# Shaping a Minibinder Against Lysozyme

A phenylalanine in a loop of lysozyme is the landmark of the site studied here. Facing it is a helical minibinder of 78 residues.

Target sequence: MKRQATRFVVVHCSATPASMDVDAETIRAWHKDKGWSDIGYHLVIKRDGTVQNGRDLMSVGAHVRGHNGDSVGVCLIGGVDDEFTPEDNFTEAQKNALRTVLAGLLARFPGSELRGHRDFPDVHKACPSFDVRAWYFNR

Starting binder: QLTKEEMLEELKKSGITEEMMEEVIKILNKKQGFDVSFEEAPKAFRKFAKKLKKEGIKVSKKTLMELITYLIHFFHNQ

Computed backbone of the complex, before any changes:
Amino acid sequence: MKRQATRFVVVHCSATPASMDVDAETIRAWHKDKGWSDIGYHLVIKRDGTVQNGRDLMSVGAHVRGHNGDSVGVCLIGGVDDEFTPEDNFTEAQKNALRTVLAGLLARFPGSELRGHRDFPDVHKACPSFDVRAWYFNR
Amino acid sequence: QLTKEEMLEELKKSGITEEMMEEVIKILNKKQGFDVSFEEAPKAFRKFAKKLKKEGIKVSKKTLMELITYLIHFFHNQ
Repeated sequence: MKRQATRFVVVHCSATPASMDVDAETIRAWHKDKGWSDIGYHLVIKRDGTVQNGRDLMSVGAHVRGHNGDSVGVCLIGGVDDEFTPEDNFTEAQKNALRTVLAGLLARFPGSELRGHRDFPDVHKACPSFDVRAWYFNR
Repeated sequence: QLTKEEMLEELKKSGITEEMMEEVIKILNKKQGFDVSFEEAPKAFRKFAKKLKKEGIKVSKKTLMELITYLIHFFHNQ
């Protein structure tokens, strides 16, 4: 199913410890195991900064309840410590890649709004474990 | 369709005890902000155990971190 509009660009984390080796194919398998047809995110950024494709960019995602039909989801690998407490543990390579990815997405979808997952009013989680808008706009 | 008791027995044979499940659910709810009930959890644990068995990996304390992450994504509400 294709999106009718793109109003949000949403940053997520995988909620994995820094030591855990995870990529888009790992997450795709996890999401398929629970009955989803594909990975819920559109882009995944590995700890080395490599950007991987998730679900087709123009498809409806599965990453933010109530907004899957009008948003693009970008997932950073990481975001918790070894005790599963939220932690901004993303690498410099990931943050650099994220800045490039976000600039491209915001240009491709004019008028769209950058958000972290936690910036939605009904979300009570720390995902993606840092303030994305402050980080992006305050250089 | 397996009953809850049958699922719990199967999980115990795979090395996933009720005590282990209680601790993992506590982490999901307290650390990651989920609202997972003990009633719904055995199904997800069973899928994880089957995946490890298919890969020839024995369930252990060492695999608990992987289990927690798997469940975070299993219970991720879209």

All structures and effects come from comparing computed models of the interface, and nothing is measured.

At the start, binder helix 4 reaches from target Phe84, across the loop carrying Ala15 and Met20, to the target helix bearing Trp30, His31 and Asp33. Each round mutates the running best binder, and only improvements are carried forward.

## Round 1: Lys47→Tyr

Owing to Lys47→Tyr, the predicted complex weakens. The lysine, in binder helix 3, hydrogen-bonds to the backbone of target Asp33. With tyrosine, the binder cannot be placed reliably, perhaps because a rigid ring cannot reproduce lysine's flexible reach.

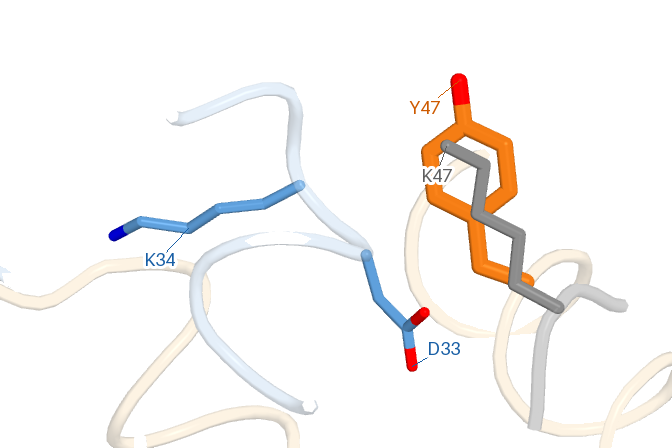
Lys47→Tyr, with the old side chain in gray, the new one in orange, and target Asp33 and Lys34 in blue. These views use one predicted model apiece and draw its polar contacts as dashes; some don't hold up in repeat predictions, and the text doesn't count them.

## Round 2: Phe38→Met

With Phe38→Met, predicted binding goes up, and the mutation is kept. Neither residue at this helix 3 position touches the target consistently, although binder Lys31 gains contact with target Phe84. The benefit may be indirect, with flexible methionine letting the binder settle differently.

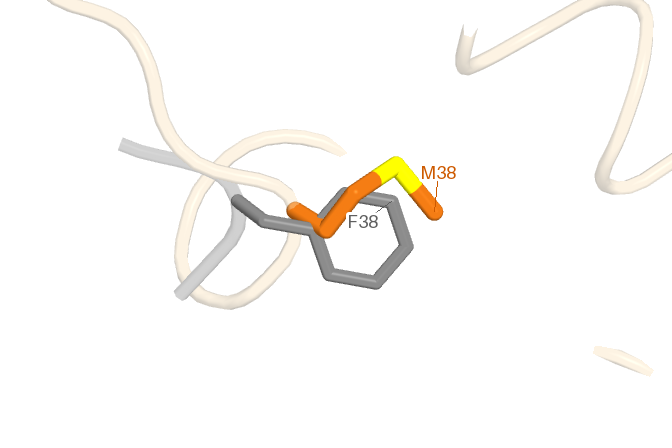
Phe38→Met, with no target residue close enough to draw.

## Round 3: Tyr70→Leu

The predicted change in binding for Tyr70→Leu is a large decrease. On helix 4, the tyrosine lies against target Trp30 and Asp33 and hydrogen-bonds to the latter. Leucine has neither ring nor hydroxyl, which may explain why no dependable binding mode emerges.

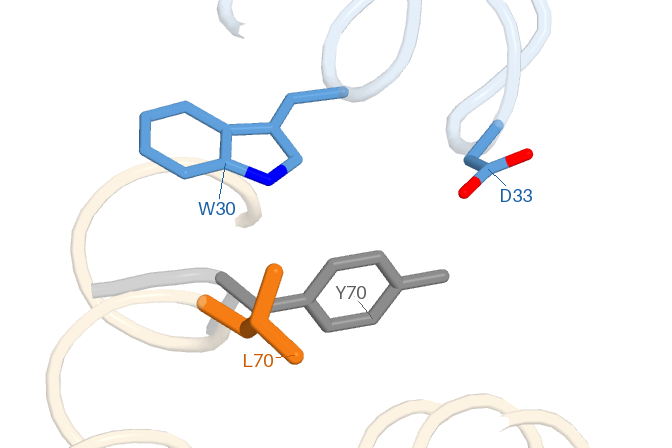
Tyr70→Leu beside target Trp30 and Asp33.

## Round 4: His76→Ile

His76→Ile is strongly unfavorable for predicted binding. The backbone of this loop histidine hydrogen-bonds to target Lys34, which isoleucine only grazes. The binder shifts, gaining contacts elsewhere while its Ile27 and Lys31 leave target Phe84. A β-branched side chain may distort the loop.

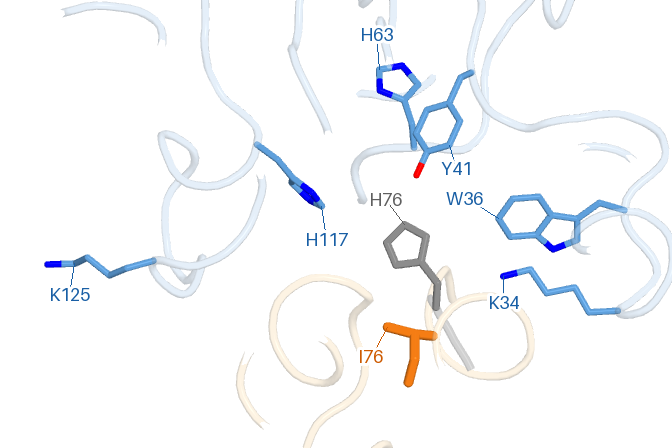
His76→Ile near target Lys34, Trp36, Tyr41 and His63.

## Round 5: Thr69→Leu

The outcome of Thr69→Leu for modelled engagement of the target is a heavy loss. The helix 4 threonine nestles among target Thr16, Met20 and Trp30. Leucine leaves the binder's placement uncertain, suggesting that it is too large for this space.

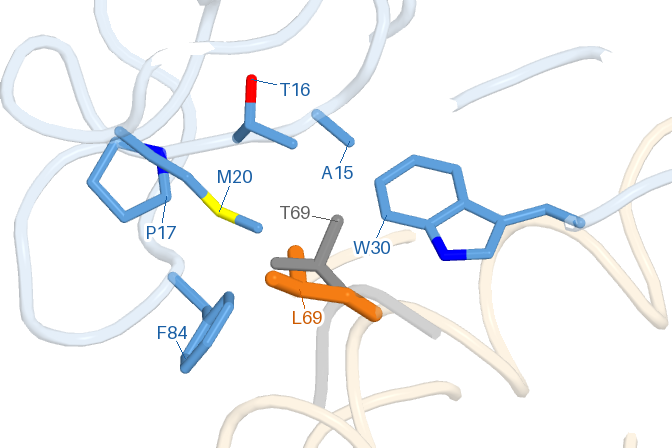
Thr69→Leu among target Thr16, Met20, Trp30 and Phe84.

## Round 6: Ile68→Leu

The binder bearing Ile68→Leu falls far below the running best in predicted binding. Isoleucine on helix 4 rests against target Phe84, whereas leucine yields no convincing complex. The two are equal in size, so the position of the branch probably matters.

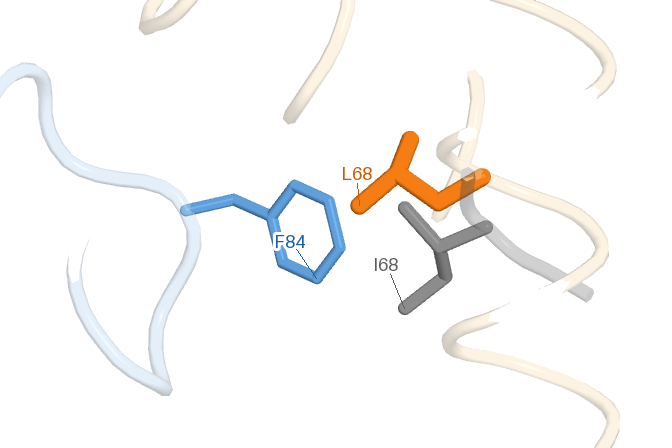
Ile68→Leu next to target Phe84.

## Round 7: Glu66→Ile

Owing to Glu66→Ile, the modelled complex weakens sharply. This helix 4 glutamate only brushes target Met20, yet the mutant has no reliable docking arrangement. So light a contact does not explain the loss.

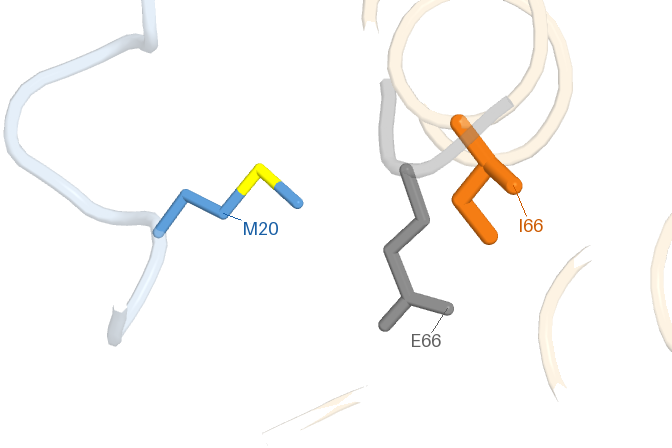
Glu66→Ile beside target Met20.

## Round 8: Met65→Gln

With Met65→Gln, computed binding goes up, and the mutation joins Met38 in the running best. Glutamine preserves this helix 4 position's contacts with target Pro17 and Phe84 and adds a hydrogen bond to the backbone of target Asp82. Similar length with a polar tip plausibly accounts for the gain.

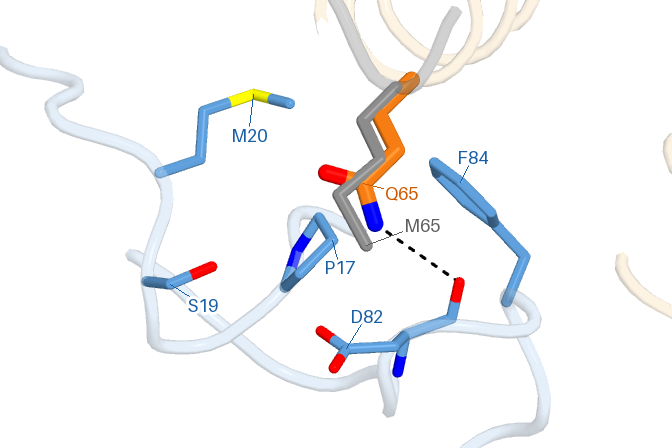
Met65→Gln near target Pro17, Asp82 and Phe84.

## Round 9: Gln65→Asn/Asn77→Met

The predicted change in binding for Gln65→Asn/Asn77→Met is a decrease. The shorter Asn65 still meets target Phe84 but loses Pro17 and the bond to Asp82. In the binder's tail, Met77 merely skims target Trp36 and His63. Lost reach is a likely cause, though the two mutations are not tested separately.

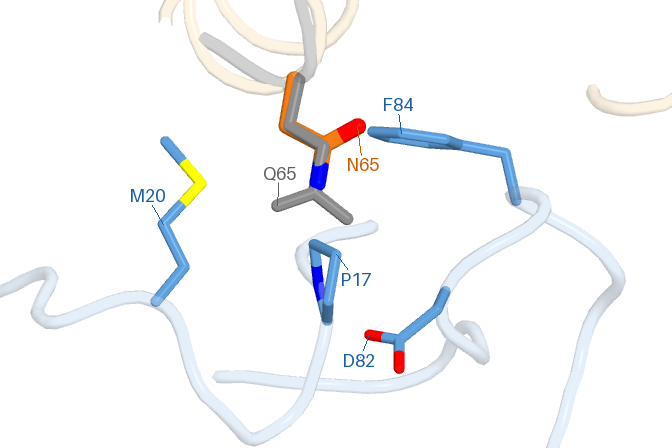
Gln65→Asn near target Pro17, Asp82 and Phe84.

## Round 10: Tyr70→Val

Tyr70→Val is highly unfavorable for computed binding. No trustworthy complex is found. Valine is probably too short to cover target Trp30, and its side chain cannot hydrogen-bond to target Asp33.

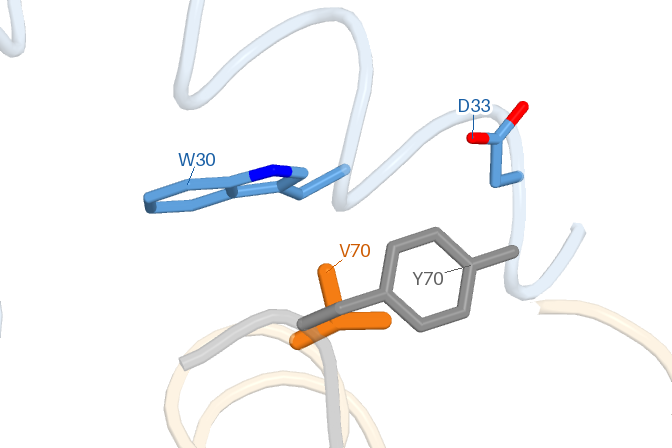
Tyr70→Val beside target Trp30 and Asp33.

## Round 11: Asn77→Pro

For predicted engagement of the target, Asn77→Pro is a loss. This tail position trades a glancing contact with target Arg65 for one with Trp36, and binder Gln78 loses target Ala62. Proline's constrained backbone may steer its neighbor away.

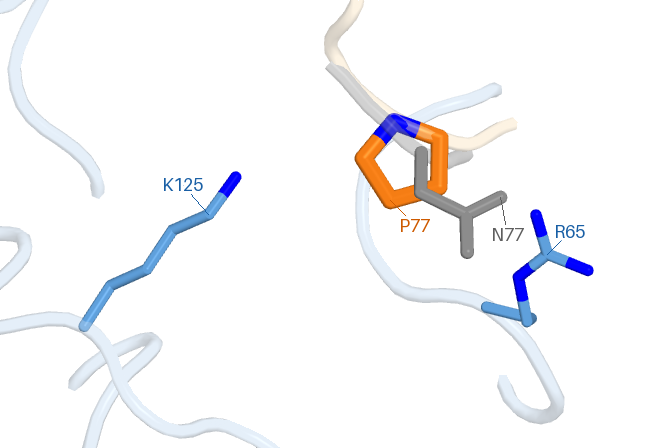
Asn77→Pro with target Arg65 and Lys125.

## Round 12: Lys31→Tyr

The binder bearing Lys31→Tyr is predicted to underperform the running best by a wide margin. Neither residue at this loop position holds a steady target contact here. Elsewhere, binder Gln1 gains target Asp21 and binder Lys61 pairs with target Glu83, while binder His73 loses its packing against target His31. The damage therefore seems indirect.

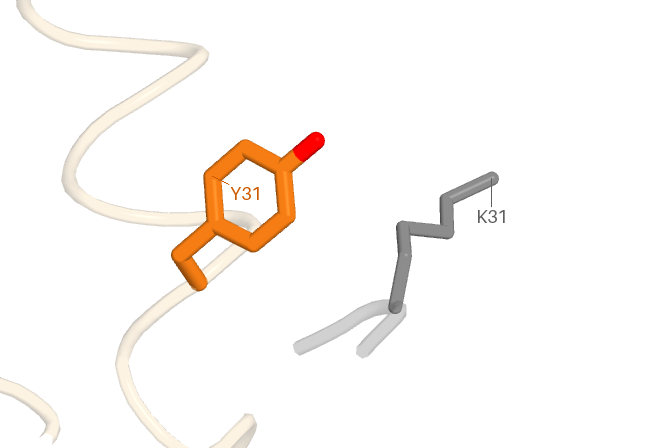
Lys31→Tyr, with the old binder laid onto the new pose and no target residue near enough to draw.

## Round 13: Tyr70→His

Owing to Tyr70→His, the predicted complex weakens greatly. Histidine is aromatic and can hydrogen-bond, yet the binder finds no well-defined position. The smaller ring may be unable to meet target Trp30 and Asp33 together.

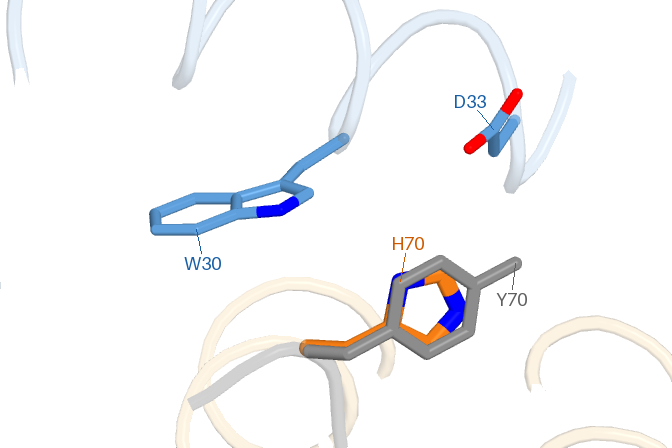
Tyr70→His beside target Trp30 and Asp33.

## Round 14: Tyr70→Leu

With Tyr70→Leu, now in a binder carrying Gln65, predicted binding goes far down. As in round 3, the placement is unreliable. Gln65 apparently cannot compensate for losing tyrosine's contacts with target Trp30 and Asp33.

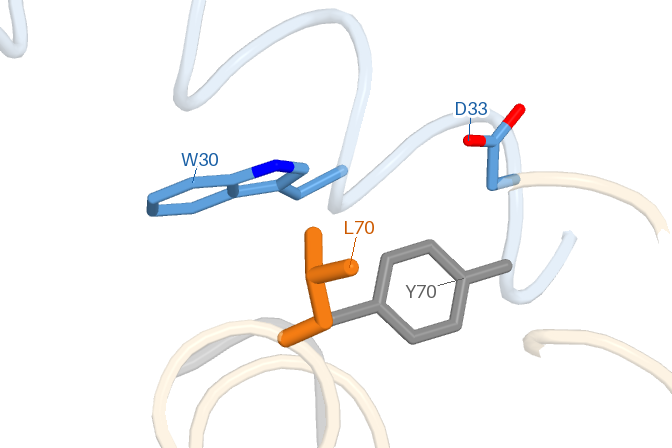
Tyr70→Leu with target Trp30 and Asp33.

## Round 15: His73→Asp/Gln78→Trp

The computed change in binding for His73→Asp/Gln78→Trp is a steep decrease. His73, on helix 4, hydrogen-bonds to target His31 and the Ser14 backbone and leans on Trp30. The terminal Gln78 touches target Trp36 and Ala62. The mutant gives no credible complex, and either a buried charge or added bulk could be responsible.

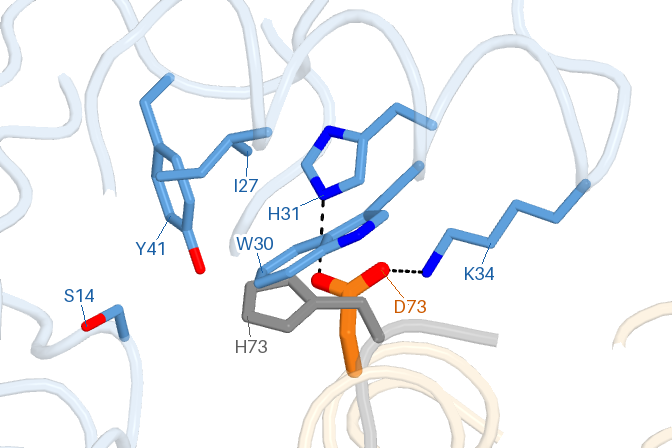
His73→Asp among target Ser14, Trp30, His31 and Tyr41.

## Round 16: Ile72→Tyr

Ile72→Tyr is unfavorable for predicted binding. The helix 4 isoleucine bridges target Ala15 and Phe84, while tyrosine retains only Ala15. A compact aliphatic group seems to fit between them better than a long ring.

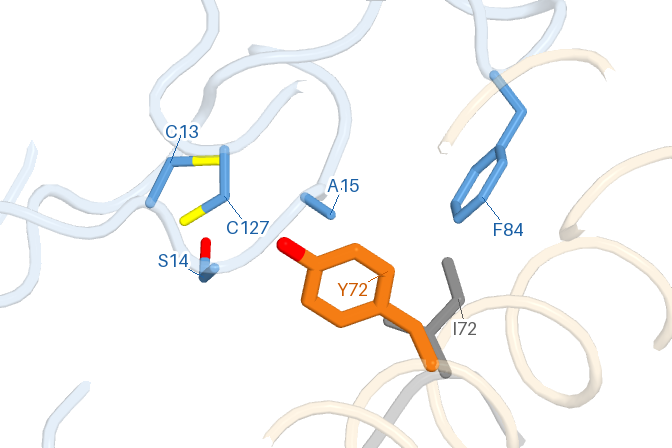
Ile72→Tyr near target Ala15, Phe84 and Cys127.

## Round 17: Gln78→Tyr

The outcome of Gln78→Tyr for modelled engagement is a loss. Glutamine contacts target Trp36 and Ala62 and bonds backbone to backbone with target Arg65. Tyrosine instead meets target His63 and His117. The binder shifts and its Gln65 loses the bond to target Asp82, suggesting that the new packing costs more than it returns.

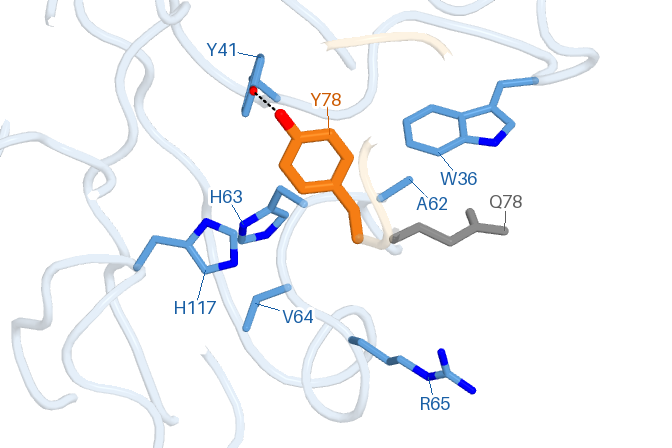
Gln78→Tyr near target Trp36, His63, Arg65 and His117.

## Round 18: Phe34→Gln/Glu40→Met

The binder bearing Phe34→Gln/Glu40→Met is predicted to perform much like the running best and is not kept. Neither original helix 3 residue steadily touches the target, nor does Met40. Gln34 gains contact with target Val123 and hydrogen bonds to the backbones of Arg65 and His124. Binder His73, however, loses packing against target His31, possibly offsetting these additions.

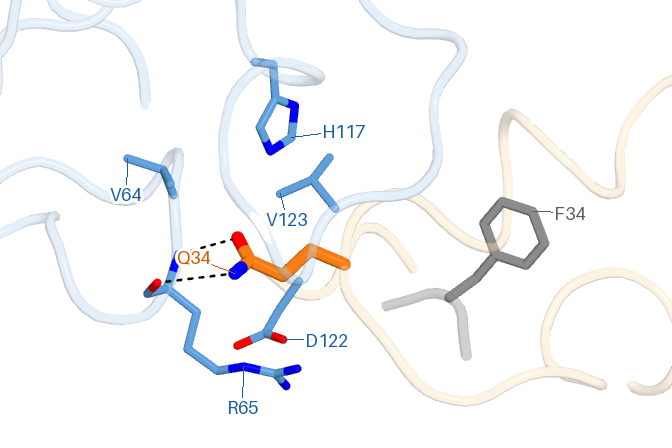
Phe34→Gln near target Arg65 and Val123, with the old binder laid onto the new pose.

## Round 19: Thr69→Ala/Asn77→Asp

Owing to Thr69→Ala/Asn77→Asp, the predicted complex strengthens, and both mutations are kept. Ala69 retains target Met20 and Trp30 and exchanges Thr16 for Phe84. Asp77 settles against target Arg65, which asparagine only brushed. Small, helix-favoring alanine may allow a closer fit, and aspartate complements arginine's charge, but neither can be credited alone.

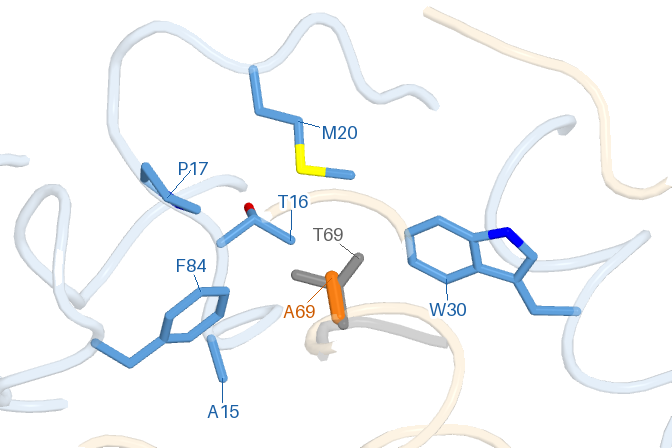
Thr69→Ala among target Thr16, Met20, Trp30 and Phe84.

## What this target wants

The best design comes from round 19 and carries Phe38→Met/Met65→Gln/Thr69→Ala/Asn77→Asp. Its interface is confidently modelled, and its predicted binding is far better than that of the starting binder.

Final binder: QLTKEEMLEELKKSGITEEMMEEVIKILNKKQGFDVSMEEAPKAFRKFAKKLKKEGIKVSKKTLQELIAYLIHFFHDQ

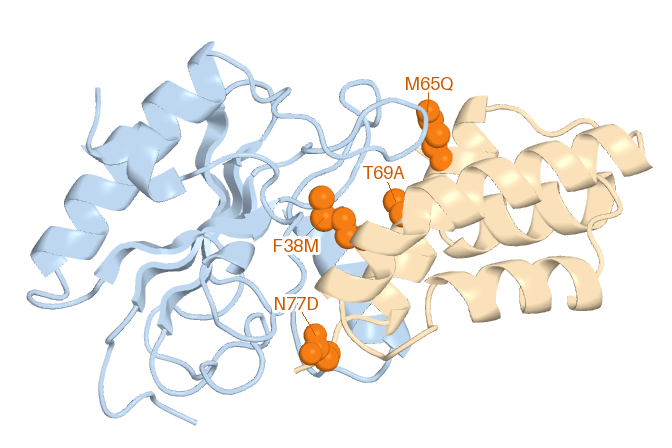
The whole final complex, with the target in pale blue, the binder in pale orange, and side chains that differ from the start as orange spheres.

The predictions favor an interface carried by binder helix 4. Toward target Phe84, they prefer isoleucine at binder positions 68 and 72, and glutamine at 65, which is long enough to reach the target's Asp82 backbone. Toward target Trp30, they favor Tyr70, whose ring and hydroxyl no tested substitute replaces, and a small residue at 69. His73 and an acidic residue at 77 also appear suitable, although that evidence comes from paired mutations.

On binder helix 3, methionine is favored at 38. It has no steady target contact when introduced, but in the final model it lies against target Cys13, Ala15, Pro86, Ala126 and Cys127.

The predictions argue against added bulk at binder positions 69, 72 and 78, isoleucine at 76, proline at 77 and tyrosine at 47. They also favor keeping binder Lys31 and Glu66, since a residue with little target contact can still be costly to replace.